# Editing a minibinder against a U2A'/phosphoprotein 32 family protein

The target was the U2A'/phosphoprotein 32 family A C-terminal domain-containing protein from Teleostei.

Target sequence: LPLTDLEKLSTLILDCNNYSAHVKFPYMPSLTTLWINKNKISNLPIIVEEICCKFPNIKILSMMNNEAAPSYFNGGSLTQYMDYRYVISQIPGLEVLDDTEVQENEREVARKTYRMQRIREGSRRRKELHR

Starting binder sequence: MRIESDNAVPLSDDGRFVALPIVDDDGRRRLVIVDLDNPDEVLASFPGGLSASADEDGEKLTLTITLA

Here is the predicted structure of the unmutated complex.
């Protein structure tokens, strides 16, 4: 891969840009740290899929001040913030989100929640096939 | 694709790999990573990005892309 010669490139800072959740990144397997604060990310499943696909070894993610990252400043509730952390915690190997360590109990909740979503999606598809 | 400026940001010790601001055929600004030994072939492209900087700290390199 072309970027494999840049194994030192471990951190990408994209703060204060206009990236949406539909951004397409280059494949960067050496990347461990992504800062993408103050962007226009509004869809968690989409951005999580892109991060997992392009940055398989990511350890540290910061994406504060995006529409998908609720806080007091964007009108989010504690429940919405916890849901955000559970969704992001499904990223394998992620150690830090928004300067706060990802706890094992958060990863366990994320695994259960993500599994339930996949079960529901599969059931809808089976219903469609029986028609 | 046009190179926007002479502000190439080295991404390797030998200066072979650089980050470059460019303007594409639609007039949109992009930041590209180029191998200067094969400069006709863009290795990576980031939408937006007026400038970039790279900072090396030991074995780690940080690339910062800034939209003006």
């Amino acid at each position: 891969l072309p970027l494999t010669d840049l194994e030192k490139l471990s951190t990408l800072i994209l703060d204060c840009n206009n990236y949406s959740a539909h951004v397409k990144f280059p494949y960067m397997p050496s990347l461990t740290t992504l800062w993408i604060n103050k962007n226009k990310i509004s869809n968690l499943p989409i951005i999580v899929e892109e991060i997992c696909c392009k940055f398989p070894n990511i350890k540290i993610l910061s994406m504060m001040n995006n529409e998908a990252a609720p806080s007091y400043f964007n009108g989010g509730s504690l429940t919405q913030y916890m849901d955000y952390r559970y969704v992001i915690s499904q990223i394998p190997g992620l150690e830090v989100l928004d300067d706060t360590e990802v706890q094992e109990n958060e990863r366990e909740v994320a695994r259960k929640t993500y599994r339930m979503q996949r079960i529901r999606e599969g059931s809808r598809r089976r219903k469609e096939l029986h028609r | 694709m046009r190179i926007e400026s002479d502000n190439a940001v080295p991404l390797s010790d030998d200066g072979r790999f650089v980050a470059l601001p460019i303007v594409d055929d639609d007039g949109r600004r992009r930041l590209v990573i180029v191998d200067l030994d094969n400069p006709d072939e863009v290795l990576a492209s980031f939408p937006g990005g007026l400038s970039a900087s790279a900072d090396e700290d030991g074995e780690k390199l940080t690339l910062t892309i800034t939209l003006a």

All structures and effects reported here are model predictions, plausible but not verified by experiment.

## Candidate 1: I33L/I65A

I33L/I65A ranked lower than the parent sequence, here the starting binder. Binder strand residue I33 had packed against target L3, while I65 had contacted target L14 and made backbone hydrogen bonds to I13 and N17. The candidate could not be placed confidently. Alanine may have left L14 poorly covered, but neither edit was isolated.

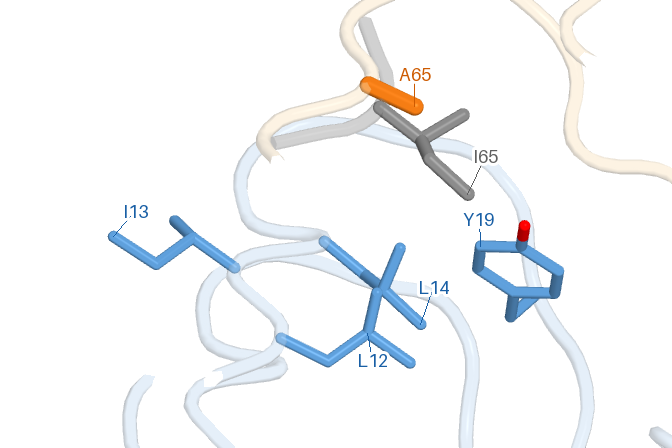
I65A near target L12, I13, L14 and Y19, with the old side chain gray, the new one orange and target residues blue. Dashes in these pictures mark polar contacts in a single prediction; a bond that most other predictions lack is treated as absent in the text.

## Candidate 2: T64P/L67K

T64P/L67K was predicted to impair binding. Binder T64 had rested on target I13, and loop residue L67 on target N17 and N18; no reliable pose remained. Position 64 lay in the binder's fifth strand, which paired backbone to backbone with the target. Proline lacks an amide hydrogen and could have distorted that strand.

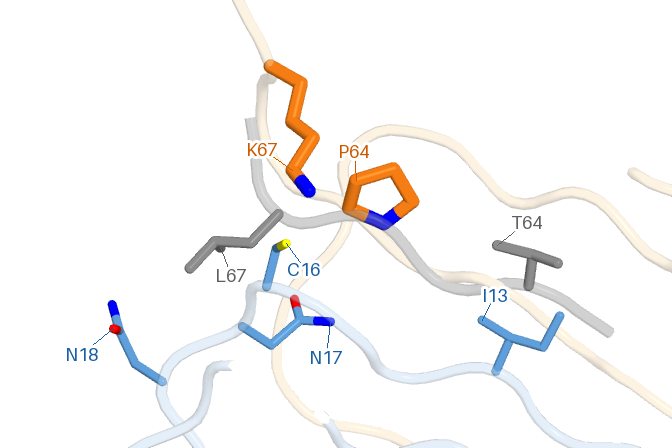
L67K and T64P, overlaid on the parent pose, near target I13, C16, N17 and N18.

## Candidate 3: E59D/L67N

E59D/L67N came out ahead in the prediction and became the parent sequence. Binder loop position 59 still only grazed target K8. N67 kept the backbone hydrogen bond and packing with target N17 but gave up N18, and binder P47 gained contact with target V23. A small amide may have suited this polar target loop better than leucine, though E59D could also have contributed.

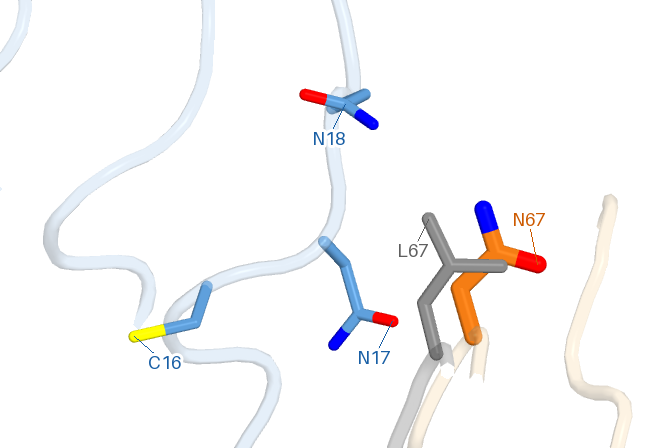
L67N beside target C16, N17 and N18.

## Candidate 4: A44G/P47Y

A44G/P47Y left predicted binding about the same and was not kept. On the binder's third strand, A44 had packed against target L3 and P26, whereas glycine only brushed P26. Y47 retained the backbone hydrogen bond to target Y19 but lost proline's packing on Y19 and V23, suggesting that this packing was dispensable.

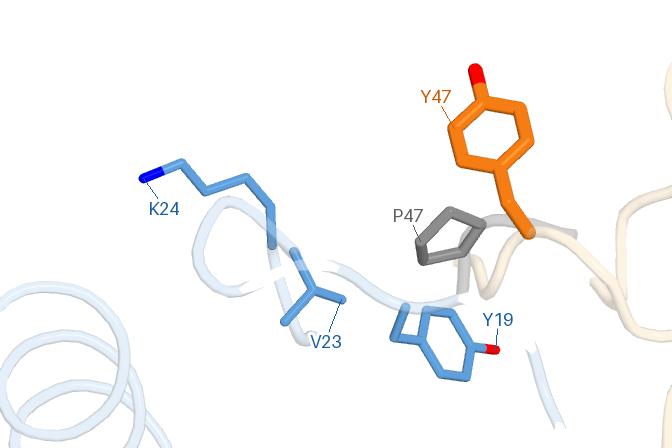
P47Y near target Y19, V23 and K24.

## Candidate 5: L43R/D59T

L43R/D59T was expected to reduce affinity sharply. Binder L43, on the third strand, had packed against target P2 and L3, while D59 had scarcely reached target K8. The model found no convincing pose. A charge facing a nonpolar patch was a plausible cause, but was not tested alone.

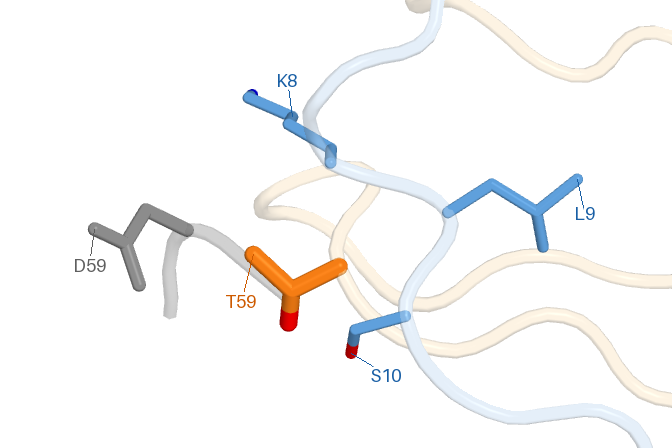
D59T, overlaid on the parent pose, near target K8, L9 and S10.

## Candidate 6: S45A/E56M

S45A/E56M ranked about level with the parent sequence, which stayed in place. Binder position 45 remained at the fringe of target P26. On the fourth strand, methionine removed E56's salt bridge to target K8 and made no steady contact of its own, so that charge pair appeared to add little.

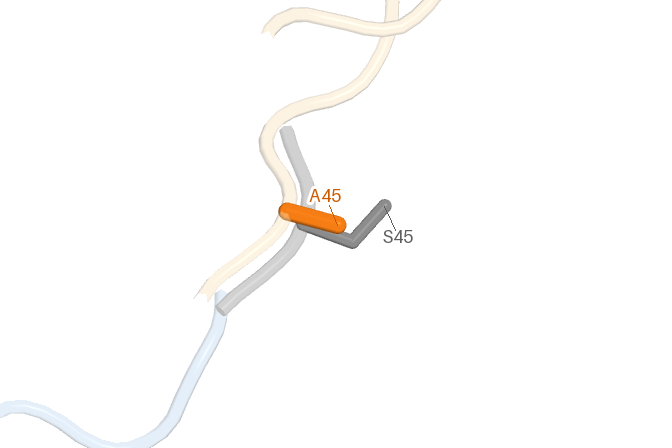
S45A, with no target residue close enough to be drawn.

## Candidate 7: F17L/K60R

F17L/K60R was predicted to boost binding, and both edits were carried forward. On the binder's first strand, L17 packed against target helix residues D5 and L6, as phenylalanine had. R60 hydrogen-bonded to target S10, which lysine had only skimmed. Binder L63 also gained packing on target L9, while binder L11 lost target L6. Arginine's longer reach may have helped, although the edits' shares were unresolved.

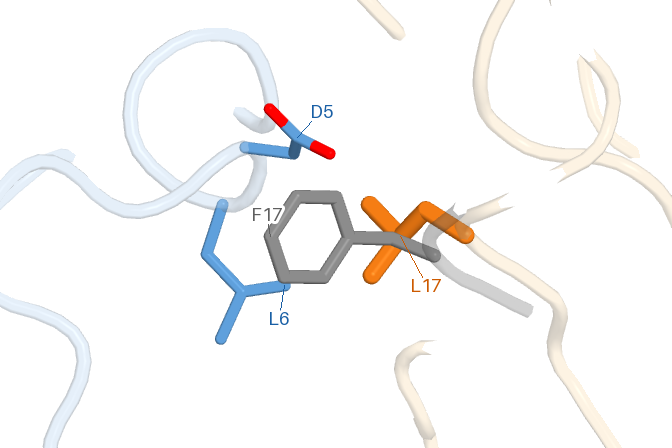
F17L beside target D5 and L6.

## Candidate 8: R60N/T62W/L63Y

R60N/T62W/L63Y came out far behind in the prediction. All lay on the binder's fifth strand, where R60 had bonded to target S10, T62 had packed on target T11 and I13, and L63 on target L9 and L12. No trustworthy pose emerged. The bulky aromatic rings may have prevented the backbones from pairing.

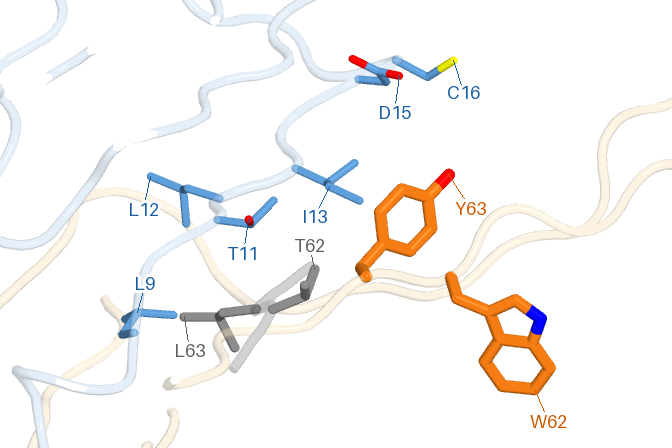
L63Y and T62W, overlaid on the parent pose, near target L9, T11, L12, I13, D15 and C16.

## Candidate 9: L43F/L61F

L43F/L61F ranked far lower. Binder L43 had no steady target contact in this parent sequence, and F43 reached target P2. F61 preserved leucine's backbone bonds to target K8, S10 and T11 and its packing on K8 and L9. The contacts did not explain the drop, though a ring might have fitted poorly at either site.

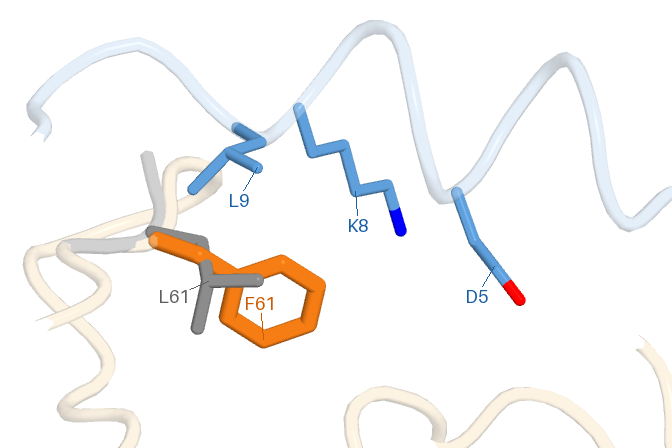
L61F near target D5, K8 and L9.

## Candidate 10: F46S/P47G/N67A

F46S/P47G/N67A was predicted to diminish binding greatly. Binder F46 had covered target L12, P26 and M28, P47 had lain against target Y19 and V23, and N67 had hydrogen-bonded to target N17. With these side chains cut back, placement became uncertain. Losing the ring from a hydrophobic patch probably mattered, and glycine may have loosened the strand.

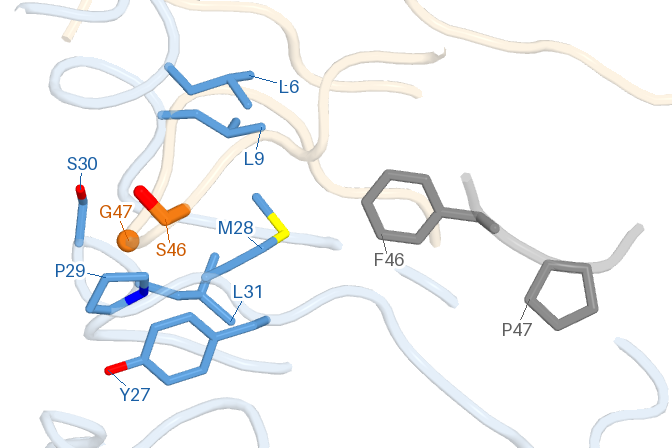
F46S and P47G, overlaid on the parent pose, with target L6, L9 and Y27 through L31.

## Candidate 11: F46D/L63N/N67L

A large reduction in affinity was expected for F46D/L63N/N67L. Binder F46 and L63 had both packed on target L12 and its nonpolar neighbours, and N67's side chain had bonded to target N17. The complex could not be modelled reliably. Burying aspartate and asparagine among nonpolar groups would likely be costly, and leucine has no amide to offer N17.

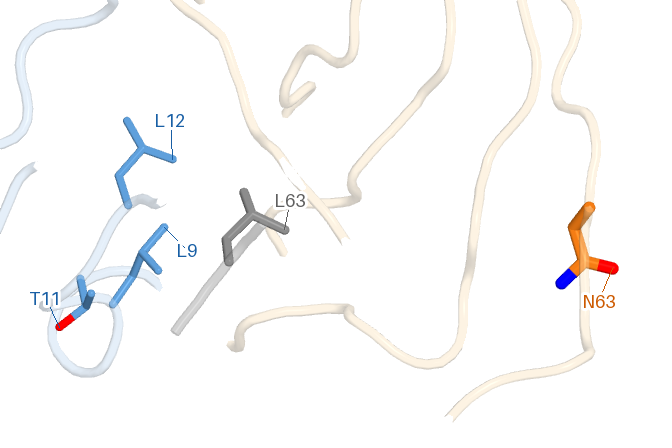
L63N, overlaid on the parent pose, near target L9, T11 and L12.

## Candidate 12: S45I/F46Y/D59Y

S45I/F46Y/D59Y was predicted to impair binding severely. Binder S45 and D59 had made only glancing contact with target P26 and K8, whereas F46 had packed on target L12, P26 and M28. The model settled on no clear pose. That patch may not have tolerated even an added hydroxyl, but the extra bulk at 45 or 59 could also have been responsible.

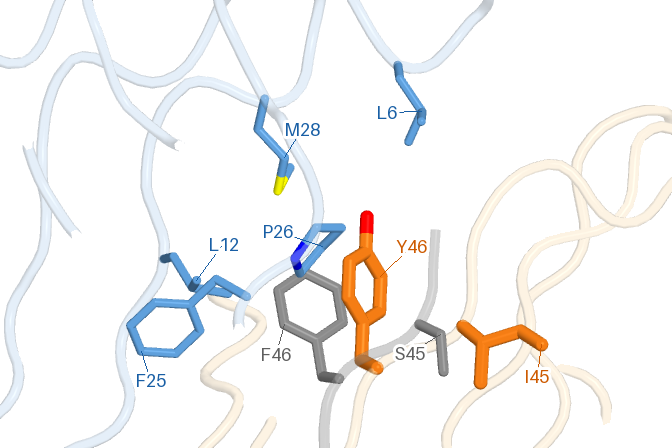
F46Y and S45I, overlaid on the parent pose, near target L6, L12, F25, P26 and M28.

## Candidate 13: L20A/E56I

L20A/E56I was expected to enhance affinity and became the parent sequence. Binder position 20, on the first strand, had no steady target contact before or after, and I56 dropped the salt bridge to target K8. The contacts left the gain unexplained; isoleucine's preference for strands may have steadied the binder's fold.

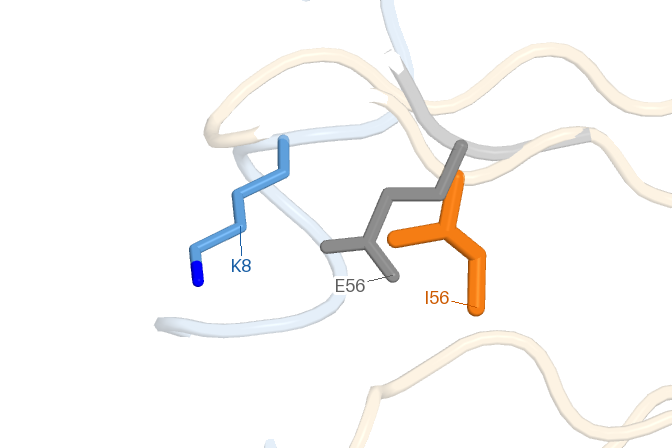
E56I near target K8.

## Candidate 14: L17Y/N67K

L17Y/N67K came out behind in the prediction. Binder Y17 still packed on target D5 and L6, but nearby contacts shifted: binder S12 and I33 lost their packing on that helix, while L11 gained it. K67 kept a backbone bond to target N17 but lost asparagine's side-chain hydrogen bonds there, a possible source of the decline.

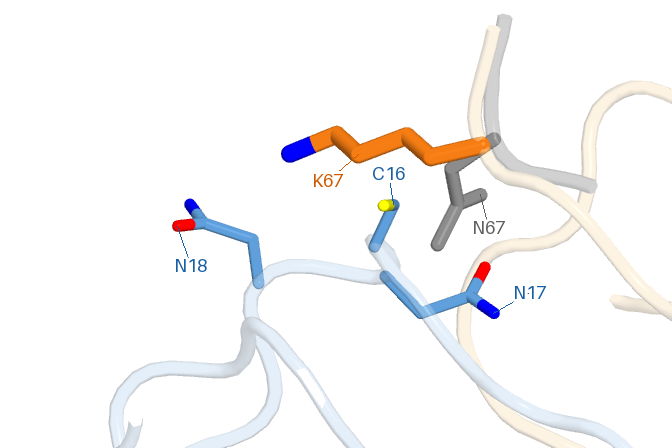
N67K beside target C16, N17 and N18.

## Candidate 15: R28E/L31F/N38R

R28E/L31F/N38R was predicted to improve binding and was carried forward. Binder positions 28 and 31, on the second strand, and loop position 38 made no steady target contact in either form. Elsewhere, binder T66 gained a hydrogen bond to the backbone of target D15, and N67 paired its backbone with target C16. The benefit was presumably indirect, perhaps a small adjustment of the fold.

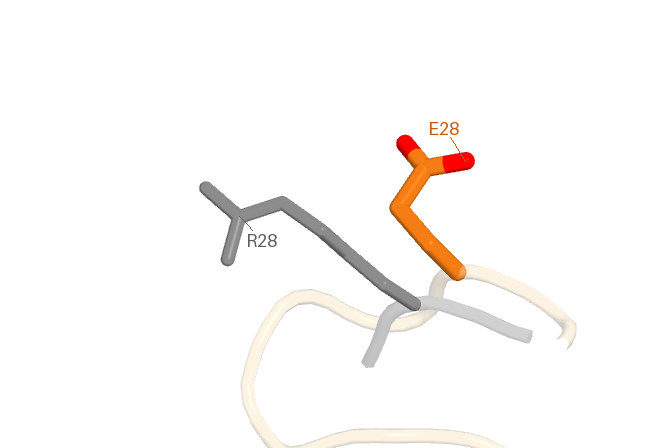
R28E, with no target residue near enough to show.

## Candidate 16: L17G/T66S/N67H

L17G/T66S/N67H ranked much lower than the parent sequence. Glycine gave up binder L17's packing on target D5 and L6 and only grazed target L1. S66 lost the bond to target D15, and H67 lost the pairing with target C16 while still holding N17. Weakening the contacts at both the helix and the loop probably added up.

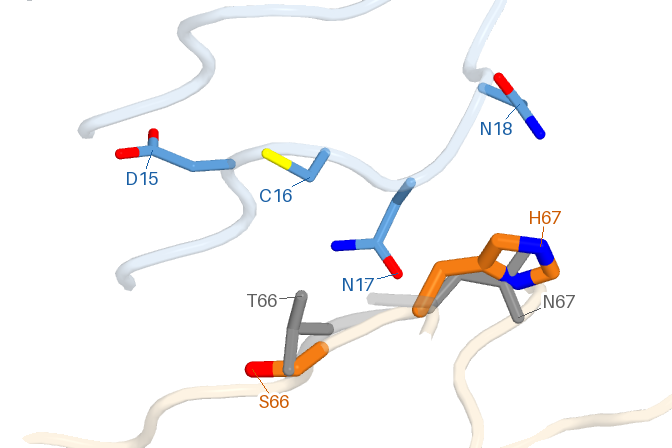
N67H and T66S near target D15, C16, N17 and N18.

## Candidate 17: I33L/L61Y/N67M

With I33L/L61Y/N67M, binding was predicted to diminish steeply. Binder L33 hardly reached target L6, where isoleucine had packed. Y61 kept leucine's contacts, but M67 lost its backbone bonds to target C16 and N17, and binder T66 let go of target D15. Fraying at this end of the strand was one possible cause, and a ring at 61, as in candidate 9, was another.

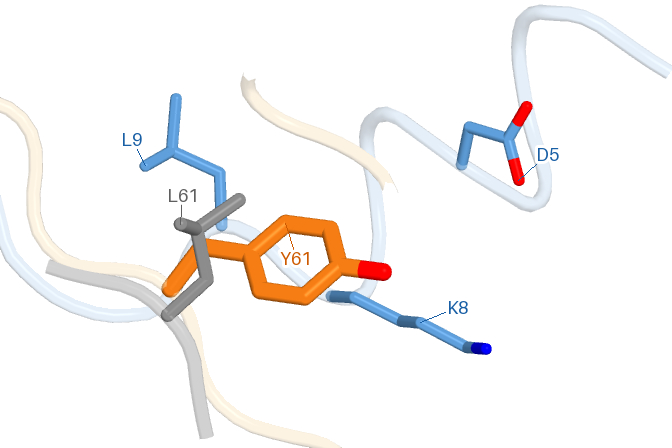
L61Y near target D5, K8 and L9.

## Candidate 18: I33L/S45M/P47N

I33L/S45M/P47N was expected to reduce affinity. Binder positions 33 and 43 both lost their packing on target L6, and M45, like serine, merely brushed target P26. N47 kept the backbone bond to target Y19 without packing on Y19 or V23. Candidate 4 had tolerated that same loss at 47, so poorer coverage of L6 seemed the likelier explanation.

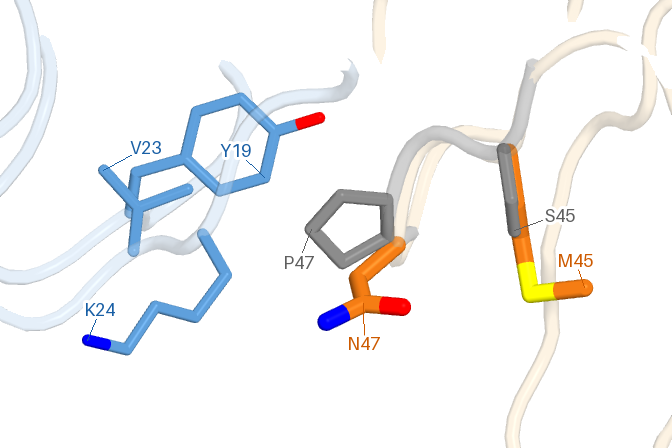
P47N and S45M near target Y19, V23 and K24.

## The final design

Candidate 15 was the best design overall, ranking far higher than the starting binder and with a confidently predicted interface. It carried F17L/L20A/R28E/L31F/N38R/E56I/E59D/K60R/L67N.

Final binder sequence: MRIESDNAVPLSDDGRLVAAPIVDDDGERRFVIVDLDRPDEVLASFPGGLSASADIDGDRLTLTITNA

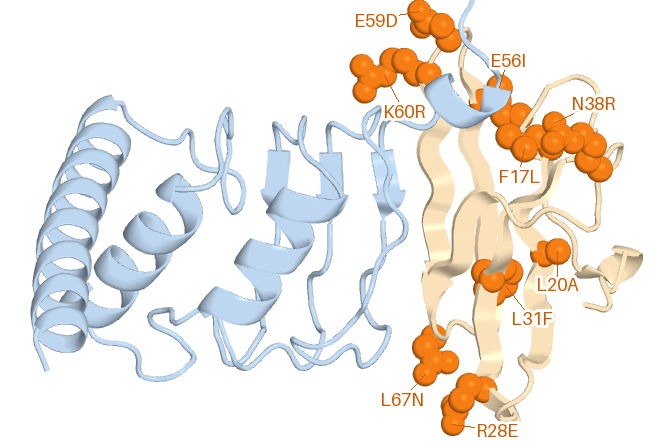
The final complex, with the target pale blue, the binder pale orange and side chains that differ from the start as orange spheres.

## What the predictions favored

The predictions favored a binder strand, positions 61 to 65, paired with the target backbone from K8 to I13 and extended by bonds from T66 and N67 to target D15, C16 and N17. The preferred side chains were leucine at 61 and 63, isoleucine at 65, threonine at 62 and 64, and a small amide at 67.

Beside this strand, the model favored nonpolar cover: binder F46 on target L12, P26 and M28, and aliphatic binder residues L17, I33 and L43 around target L6. The salt bridge to target K8 and the packing of binder P47 appeared optional, and edits without steady target contact could still raise the ranking.

Because edits always came in groups, the warnings remained inferences. The predictions disfavored proline or aromatic rings in the pairing strand, polar replacements at binder positions 43, 46 and 63, cutting 17 to glycine or 65 to alanine, leucine at 33, and replacing N67.